# Mutating a minibinder against O13629

An isoleucine, branched and hydrophobic, sits on a helix of the target, the protein with UniProt accession O13629.

Target sequence: MLEAVTNPKSSLATFSKQLNGLLQAKVVVCKSVNPYFNLALENYLYENSTAKHCLLLYTNSPSVIIGRNQNPWVEANVKLCRDNFVNIIRRKSGGGTVFHDFGNLNYSVLMNREEFSHTENASIMIQALRNLGVHARLNQRHDIVLAQSQRKISGSAYKISRNRCYHHGTMLLNSDLEGVREYLRSPSTGILSKGVSSTRSPVSNTKLLKAEFIKQVISCFLLHKSHSTTTKPLSKPRASSKRLYDIEPKSVITLEQNDLLGVPSILKAVNELQSWEWTFGQTPSFKQHLESTELSVSMDISVVHGRLEKVIFSTPNATLEHELSSIPWTGLCYESGFANTFLISGIHSKEAISILKWISDSI

Starting minibinder, 99 residues: DPEEKAWELAEKAFELLRKGDFDEAVRMLQDAIQTARDIGDKEMQAVALLALGLAYERLGDLQRAMDYLEQAIRVAEQTNDERLIEFIKYALEWVKKEQ

Folding the sequences together gives this model.
């Protein structure tokens, strides 16, 4: 991008050639750890790649990734994530919530709709694992598990449209499996949600070196797609395969975030993925019931598009009930501490102040 | 009336905070703080600093949130508004618990 600023005609032609090469690449290895950029890049390749099959490999900094139709307040500790700089990101595919960190590798195979297979890409991953001494298999839920322990090492999800699809997943190499439990343990109580629930499984690390696993995945991917797409018949298969990446090195592109700063559609997608309206506002409607025996109060909340729609208090003190109901709750973002702004903007009874503090502590 | 304008800005910023428009609320609160300083209204200055601290807490910038809340306490202690002082102290302890 800086070269385009200093010599715009020559640099624009070079950038255009590089972008066209990206859209034709069979393998893209992205060095960015920015989860918003990586998911935006995945969607960009999904929409614009001209390759019959494209493998995207990337790693995210610590992030909770929720599925398209999930409720983040059910699936994660949203406040803890925010306070510890763990991203919460709603992805465009369905399925359950996962945690990404520097110890896992994400893979995404982008393909034409007619090429979609629930098992083909898992077979490629399993072969790469086997080549590195990890014995794994596909289970009934289409997770990859260790053969002996049956612990999950890879989960996946799909996005399918009329013309294109992707199959993406997470491979656990050396992730902090203990740390993830706190971020995925929601503190919320009383939520009745229409969102998709996660099915959690015991997990394990493969303990493979990321660089070695990447090499094997690329090799297995290119060899597998070569058998599917080449015009040369293989009349006599050989036991030892040549390393296809040694033959087709230019079909593998290593990419950094700065290489694509000039692509407006990627920047727009990053902004969308970062927005409240996407991550939290796309949450299916839900209700919550909160109760305090000490304060003799209950609170019923309806949430639509991540915002309070209706709030009903129940308490024996009718004056207090009226005071609380007169607060303009509708339209507030559903999040920890949302009641705090009312403590500073109005005159409230001591009892109402206690209840507002309780609400701030409960959500 | 400059005092009325400052409080109108602060109340609009609170509405933006409640609706989740944090970036715009921050800009309006910065304007309100400057107006309060210009007219010497310590109570309004403390309220605007408090609101700015809460805005940064909602944005996840806990360091800035604590810094503005500590400023709010120092300014509020120059007033006779005991309820405001008590609430700013509560907000600061709330933000500290999040660490």
């Amino acid at each position: 991008m800086l070269e385009a600023v200093t010599n715009p005609k020559s640099s624009l032609a070079t950038f255009s050639k590089q972008l066209n090469g990206l859209l034709q690449a069979k393998v893209v290895v992205c060095k960015s750890v920015n989860p918003y950029f990586n998911l935006a890049l995945e969607n960009y390749l999904y929409e614009n790649s001209t390759a019959k099959h494209c493998l995207l490999l990337y790693t995210n900094s610590p992030s909770v990734i929720i599925g398209r139709n999930q409720n983040p307040w059910v699936e994660a500790n949203v406040k803890l994530c925010r306070d510890n700089f763990v991203n919460i990101i709603r992805r465009k595919s369905g399925g359950g919530t996962v945690f990404h960190d520097f110890g896992n590798l994400n893979y995404s195979v982008l393909m034409n709709r007619e090429e979609f297979s629930h098992t083909e890409n898992a077979s490629i991953m399993i072969q790469a694992l086997r080549n590195l001494g990890v014995h794994a298999r596909l289970n009934q839920r289409h997770d990859i598990v260790l053969a002996q322990s049956q612990r999950k090492i890879s989960g996946s999800a799909y996005k399918i449209s009329r013309n294109r699809c992707y199959h993406h997943g997470t491979m656990l190499l050396n992730s902090d499996l203990e740390g993830v439990r706190e971020y995925l343990r929601s503190p919320s109580t009383g939520i009745l949600s229409k969102g998709v629930s996660s099915t959690r499984s015991p997990v394990s690390n493969t303990k493979l070196l990321k660089a070695e696993f990447i090499k094997q995945v690329i090799s297995c991917f290119l060899l597998h797609k070569s058998h599917s797409t080449t015009t040369k018949p293989l009349s006599k298969p050989r036991a030892s395969s040549k390393r296809l990446y040694d033959i087709e090195p230019k079909s593998v592109i290593t990419l950094e975030q700065n290489d694509l700063l000039g692509v407006p559609s990627i920047l727009k997608a990053v902004n969308e993925l970062q927005s409240w309206e996407w991550t939290f506002g796309q949450t299916p409607s839900f209700k919550q019931h909160l109760e305090s025996t000490e304060l003799s109060v209950s609170m019923d909340i309806s949430v639509v598009h991540g915002r309070l729609e209706k709030v009903i208090f129940s308490t024996p003190n009718a004056t207090l009930e009226h005071e609380l109901s007169s607060i303009p709750w509708t339209g507030l973002c559903y999040e920890s501490g949302f009641a705090n702004t009312f403590l500073i903007s109005g005159i409230h009874s001591k009892e109402a102040i206690s209840i507002l503090k309780w609400i701030s502590d409960s959500i | 009336d400059p005092e009325e304008k400052a409080w109108e800005l602060a109340e609009k910023a609170f509405e933006l905070l409640r609706k989740g428009d944090f970036d715009e609320a921050v800009r309006m609160l910065q304007d309100a703080i400057q107006t309060a300083r210009d007219i010497g209204d310590k109570e309004m200055q403390a309220v605007a600093l408090l609101a700015l601290g809460l805005a940064y807490e909602r944005l996840g910038d806990l360091q800035r949130a604590m810094d503005y809340l500590e400023q709010a306490i120092r300014v509020a202690e120059q007033t006779n508004d005991e309820r405001l002082i008590e609430f700013i102290k509560y907000a600061l302890e709330w933000v500290k618990k999040e660490q």

Every structure and binding change here is computed, not measured. Each mutant derives from the best design so far, the incumbent. Residues belong to the binder unless marked as the target's.

## L17F, L50S, F87L

Leu17 (helix 1), Leu50 (helix 3) and Phe87 (helix 5) have no assignable contacts, because the starting design docks unreliably. Do these mutations make association less stable?

Prediction: No, more stable, and the mutant becomes the incumbent. Phe17, Ser50 and Leu87 meet target Thr341, Ile344 and Leu343, respectively. Smaller side chains at 50 and 87 may make room for this largely hydrophobic ridge, but no mutation is isolated.

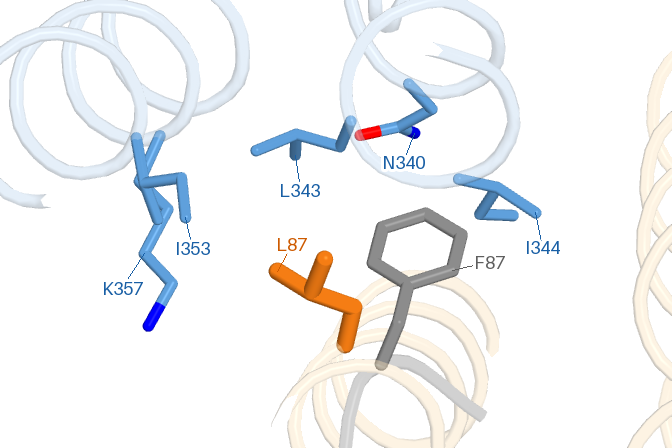
F87L near target Leu343 and Ile353, with the old side chain gray, the new orange and target residues blue. Here and below, any dashes link polar atoms that lie close in one sampled model; the text goes by what most predictions agree on, which may be fewer bonds.

## K19Y, S50V, L54T

Lys19 has a backbone hydrogen bond with target Arg307. Ser50 and Leu54 contact target Ile344, with Leu54 also reaching target Asn340. Would I regret ordering this mutant?

Prediction: Probably; binding worsens, so the incumbent stays. No dependable pose emerges. Valine and threonine, both β-branched, may suit helix 3 poorly.

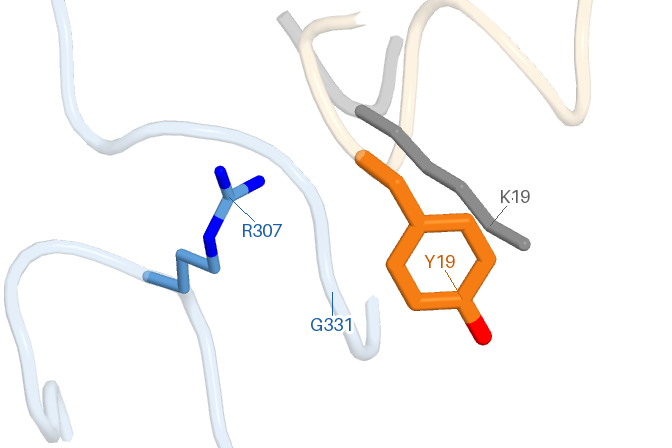
K19Y with target Arg307 and Gly331.

## F17L, R58W

Phe17 rests against target Thr341; Arg58, on helix 3, forms a salt bridge with target Glu335. Does this pair raise binding?

Prediction: It doesn't; it lowers it and is dropped. Docking becomes uncertain, so contacts cannot show which mutation is responsible.

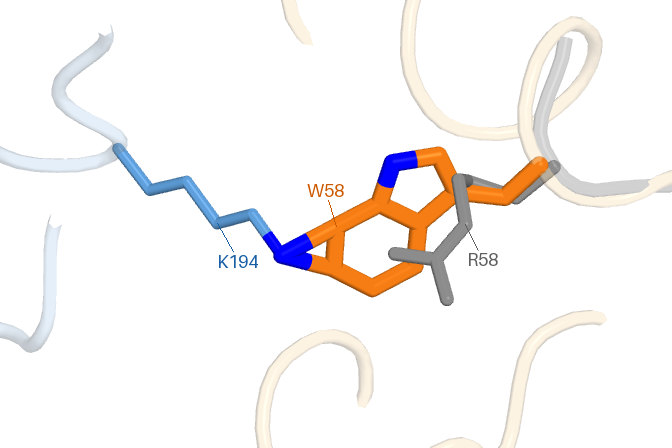
R58W with target Lys194, the old binder superimposed on the new pose.

## W7R, A10L, F17M, A91V

On helix 1, Trp7 and Ala10 lack persistent target contacts, while Phe17 meets target Thr341. Ala91, on helix 5, grazes target Ile344. Is binding enhanced?

Prediction: Yes, greatly, and all four mutations carry forward. Arg7 and Leu10 stay off the interface, Met17 brushes target Thr341, and Val91 skims target Asn340, Leu343 and Ile344. Leu54 gains target Thr341 and Leu87 gains target Ile353, suggesting better-seated helices, though no single mutation can be credited.

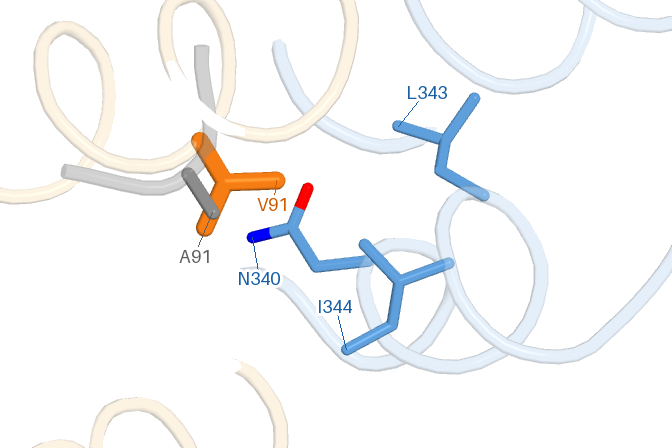
A91V with target Asn340, Leu343 and Ile344.

## E11Y, S50A, V91L

Glu11 has no steady target partner, Ser50 contacts target Ile344, and Val91 skims the ridge. Does this mutant lose or gain affinity?

Prediction: Neither, so the incumbent stays. Tyr11 finds no partner. Leu91 presses against target Asn340 and Ile344, while Ala50 and Leu54 ease away from the latter, perhaps an even trade.

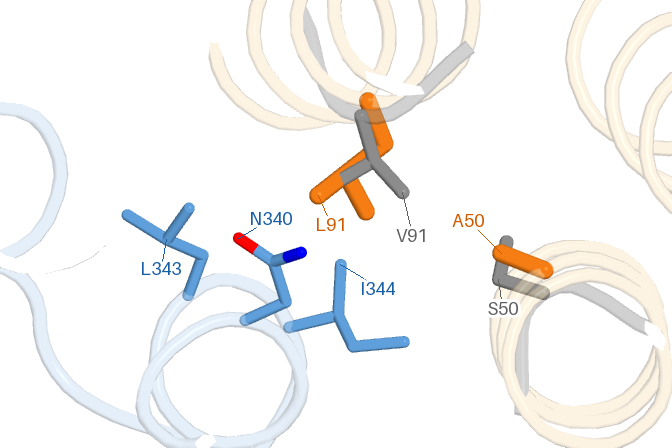
V91L and S50A with target Asn340, Leu343 and Ile344.

## S50A, R58Y, V91L

Ser50 and Val91 border target Ile344. Arg58 pairs with target Glu335 but lies near the like-charged target Arg82. Does the modelled complex tighten or loosen?

Prediction: Neither, and nothing carries forward. Ala50 and Leu91 repeat their trade. Tyr58 lies against target Gly337 and hydrogen-bonds to its backbone, plausibly offsetting the lost salt bridge.

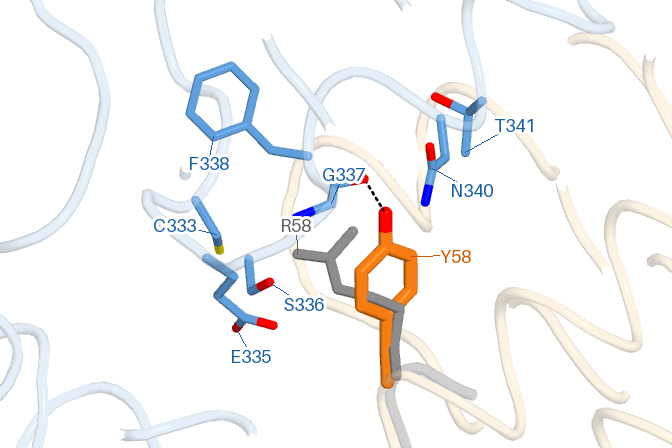
R58Y with target Glu335 and Gly337.

## V47W, R83Y, V91I

Val47, on helix 3, grazes target Ile344. On helix 5, Arg83 brushes target Leu343, Gly346 and Ile353, and Val91 skims the ridge. Does association become less stable?

Prediction: Yes, far less stable; the incumbent stays. Trp47 contacts target Ile344 and Gly346, Tyr83 target Lys350 and Ile353, and Ile91 target Leu343. The added bulk may displace helix 3: Ser50 and Leu54 lose contacts, and Glu57 loses its salt bridge to target Lys79.

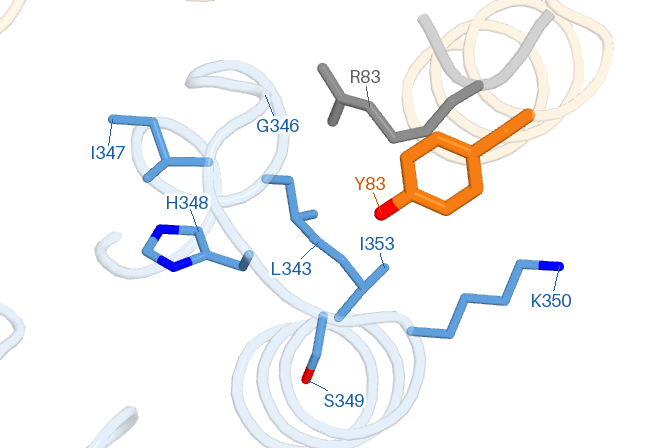
R83Y with target Gly346, Lys350 and Ile353.

## S50A, L54F, V91L

Leu54 spans target Asn340, Thr341 and Ile344, while Ser50 and Val91 border that isoleucine. Would I regret this order?

Prediction: Probably; binding worsens, and the mutant is dropped. Phe54 keeps only target Asn340 and Thr341, and Glu57 again loses target Lys79. Since the other two mutations were tolerated earlier, an oversized ring at 54 is the likely cause.

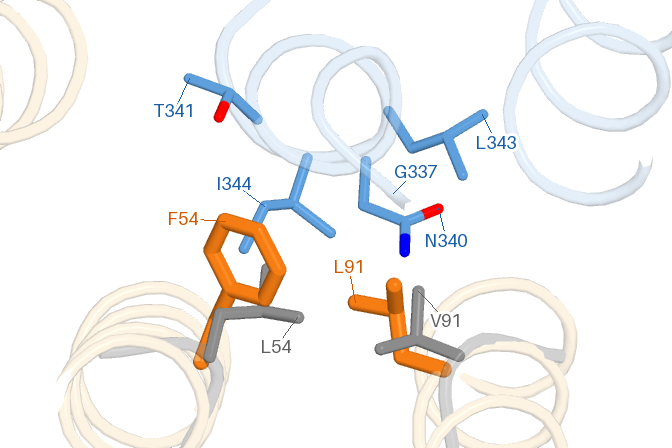
L54F and V91L with target Asn340, Thr341 and Ile344.

## R18W, S50A, V91L

Arg18, on helix 1, lies against target Pro328, Leu332 and Phe342; Ser50 and Val91 adjoin target Ile344. Does this trio raise binding?

Prediction: It does, slightly, giving a new incumbent. Trp18 contacts target Leu332 and Phe342 and hydrogen-bonds to target Thr341, while Ala50 and Leu91 behave as before. Indole may suit this nonpolar patch, but a small, shared gain is weak evidence.

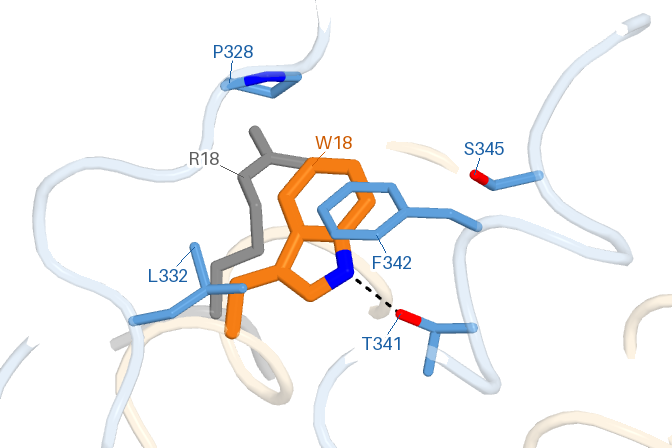
R18W with target Leu332, Thr341 and Phe342.

## W18R, E93R

Trp18 touches target Leu332, Phe342 and Thr341; Glu93, on helix 5, has no lasting target contact. Is binding enhanced?

Prediction: No, essentially unaltered; the incumbent stays. Arg93 finds no partner. Arg18 lacks the hydrogen bond but regains target Pro328, its long chain apparently substituting for the ring.

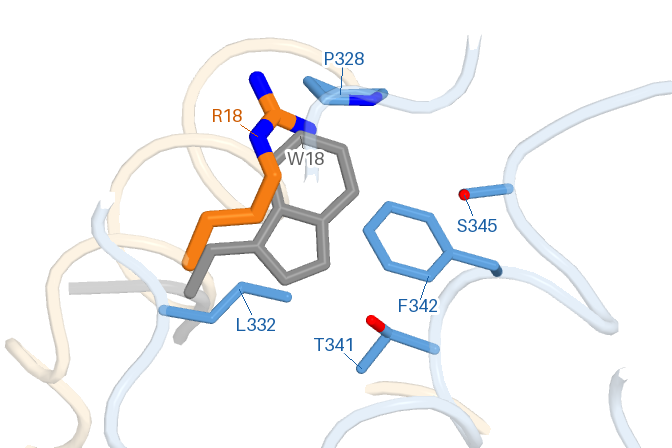
W18R with target Pro328, Leu332 and Phe342.

## W18V

Trp18 covers the nonpolar patch and hydrogen-bonds to target Thr341. Does a valine here lose or gain affinity?

Prediction: Neither, so Trp18 remains. Val18 still reaches target Leu332 and Phe342, suggesting that the hydrogen bond is dispensable.

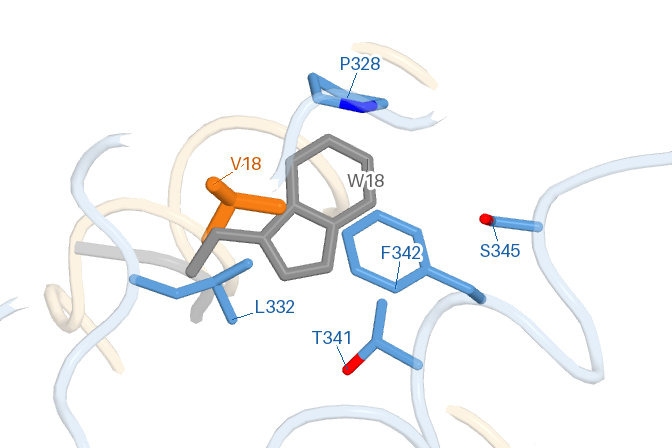
W18V with target Leu332, Thr341 and Phe342.

## E57D

Glu57, on helix 3, forms salt bridges with target Lys79 and Arg82, near the acidic target Asp83. Does shortening it tighten or loosen the modelled complex?

Prediction: Neither, so Glu57 remains. Asp57 keeps both bridges; charge seems to matter more than length.

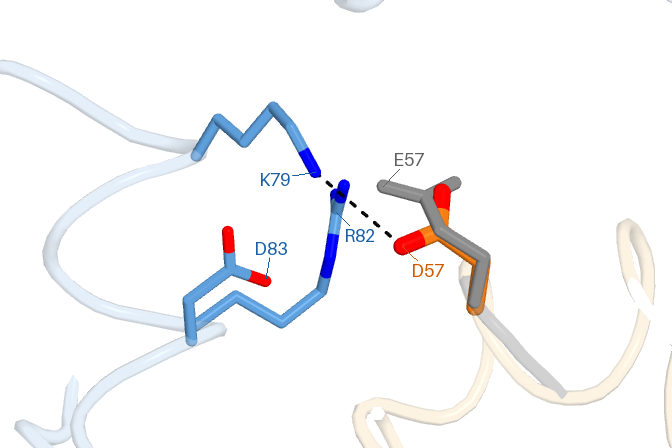
E57D with target Lys79, Arg82 and Asp83.

## W18M

Trp18 sets a rigid ring against target Leu332 and Phe342. Does flexible methionine make association less stable?

Prediction: No, stability is about the same, and the incumbent stays. Met18 retains both nonpolar contacts, which apparently suffice.

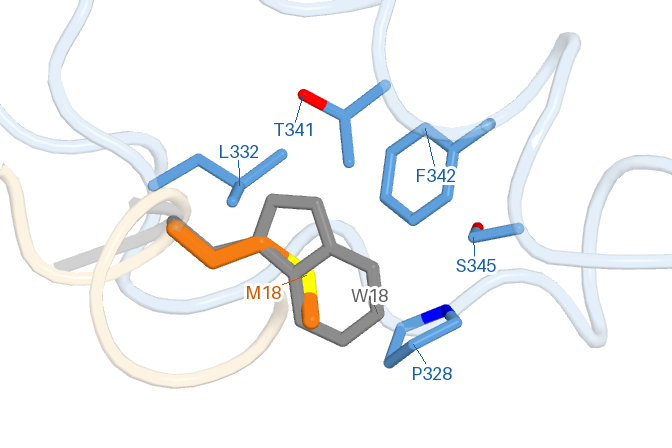
W18M with target Leu332 and Phe342.

## W18R, L84F

Trp18 occupies the same patch, while Leu84, on helix 5, has no consistent target contact. Would I regret ordering this pair?

Prediction: Not really; binding is unchanged, and the incumbent stays. Arg18 returns to target Pro328, Leu332 and Phe342, and Phe84 reaches target Ile344. Losses elsewhere, including Phe14's contact with target Thr341, may cancel the added packing.

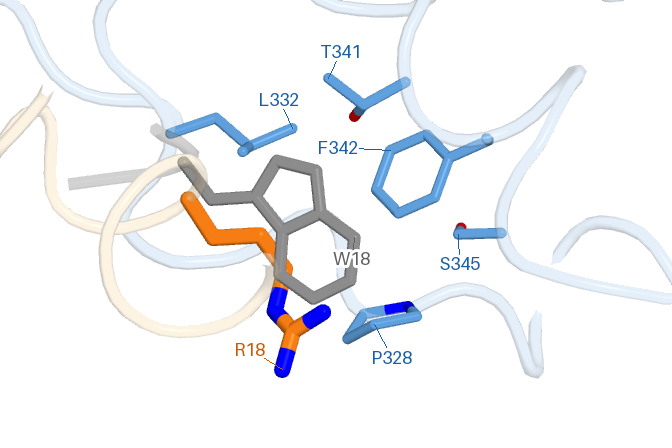
W18R with target Pro328, Thr341 and Phe342.

## What the target wants

The best design overall is the R18W, S50A, V91L mutant, predicted to bind far better than the start, with a confidently modelled interface. Relative to the start, it carries W7R, A10L, L17M, R18W, L50A, F87L and A91L.

Final sequence: DPEEKARELLEKAFELMWKGDFDEAVRMLQDAIQTARDIGDKEMQAVALAALGLAYERLGDLQRAMDYLEQAIRVAEQTNDERLIELIKYLLEWVKKEQ

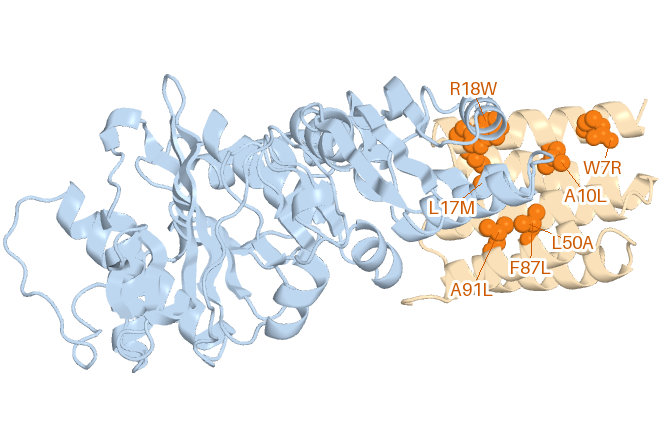
The final complex, target pale blue and binder pale orange, with side chains that differ from the start as orange spheres.

The predictions favor hydrophobic coverage of target Asn340, Thr341, Leu343 and Ile344, supplied by Phe14, Met17, Leu54, Leu87 and Leu91, with a small residue at 50. Position 18 needs only to present some nonpolar surface to target Leu332 and Phe342: tryptophan, arginine, valine and methionine all serve.

Around this core, they favor an acid at 57 facing target Lys79 and Arg82, and a polar contact from arginine or tyrosine at 58. Tyr90 and Trp94 add aromatic packing and hydrogen bonds around target Lys357 and Ser360, and Lys97 pairs with target Asp361, though these three binder positions are untested.

The predictions disfavor phenylalanine at 54 and combined extra bulk at 47, 83 and 91, as well as the sets K19Y/S50V/L54T and F17L/R58W. Each warning comes from grouped mutations, so blame on any single position remains an inference.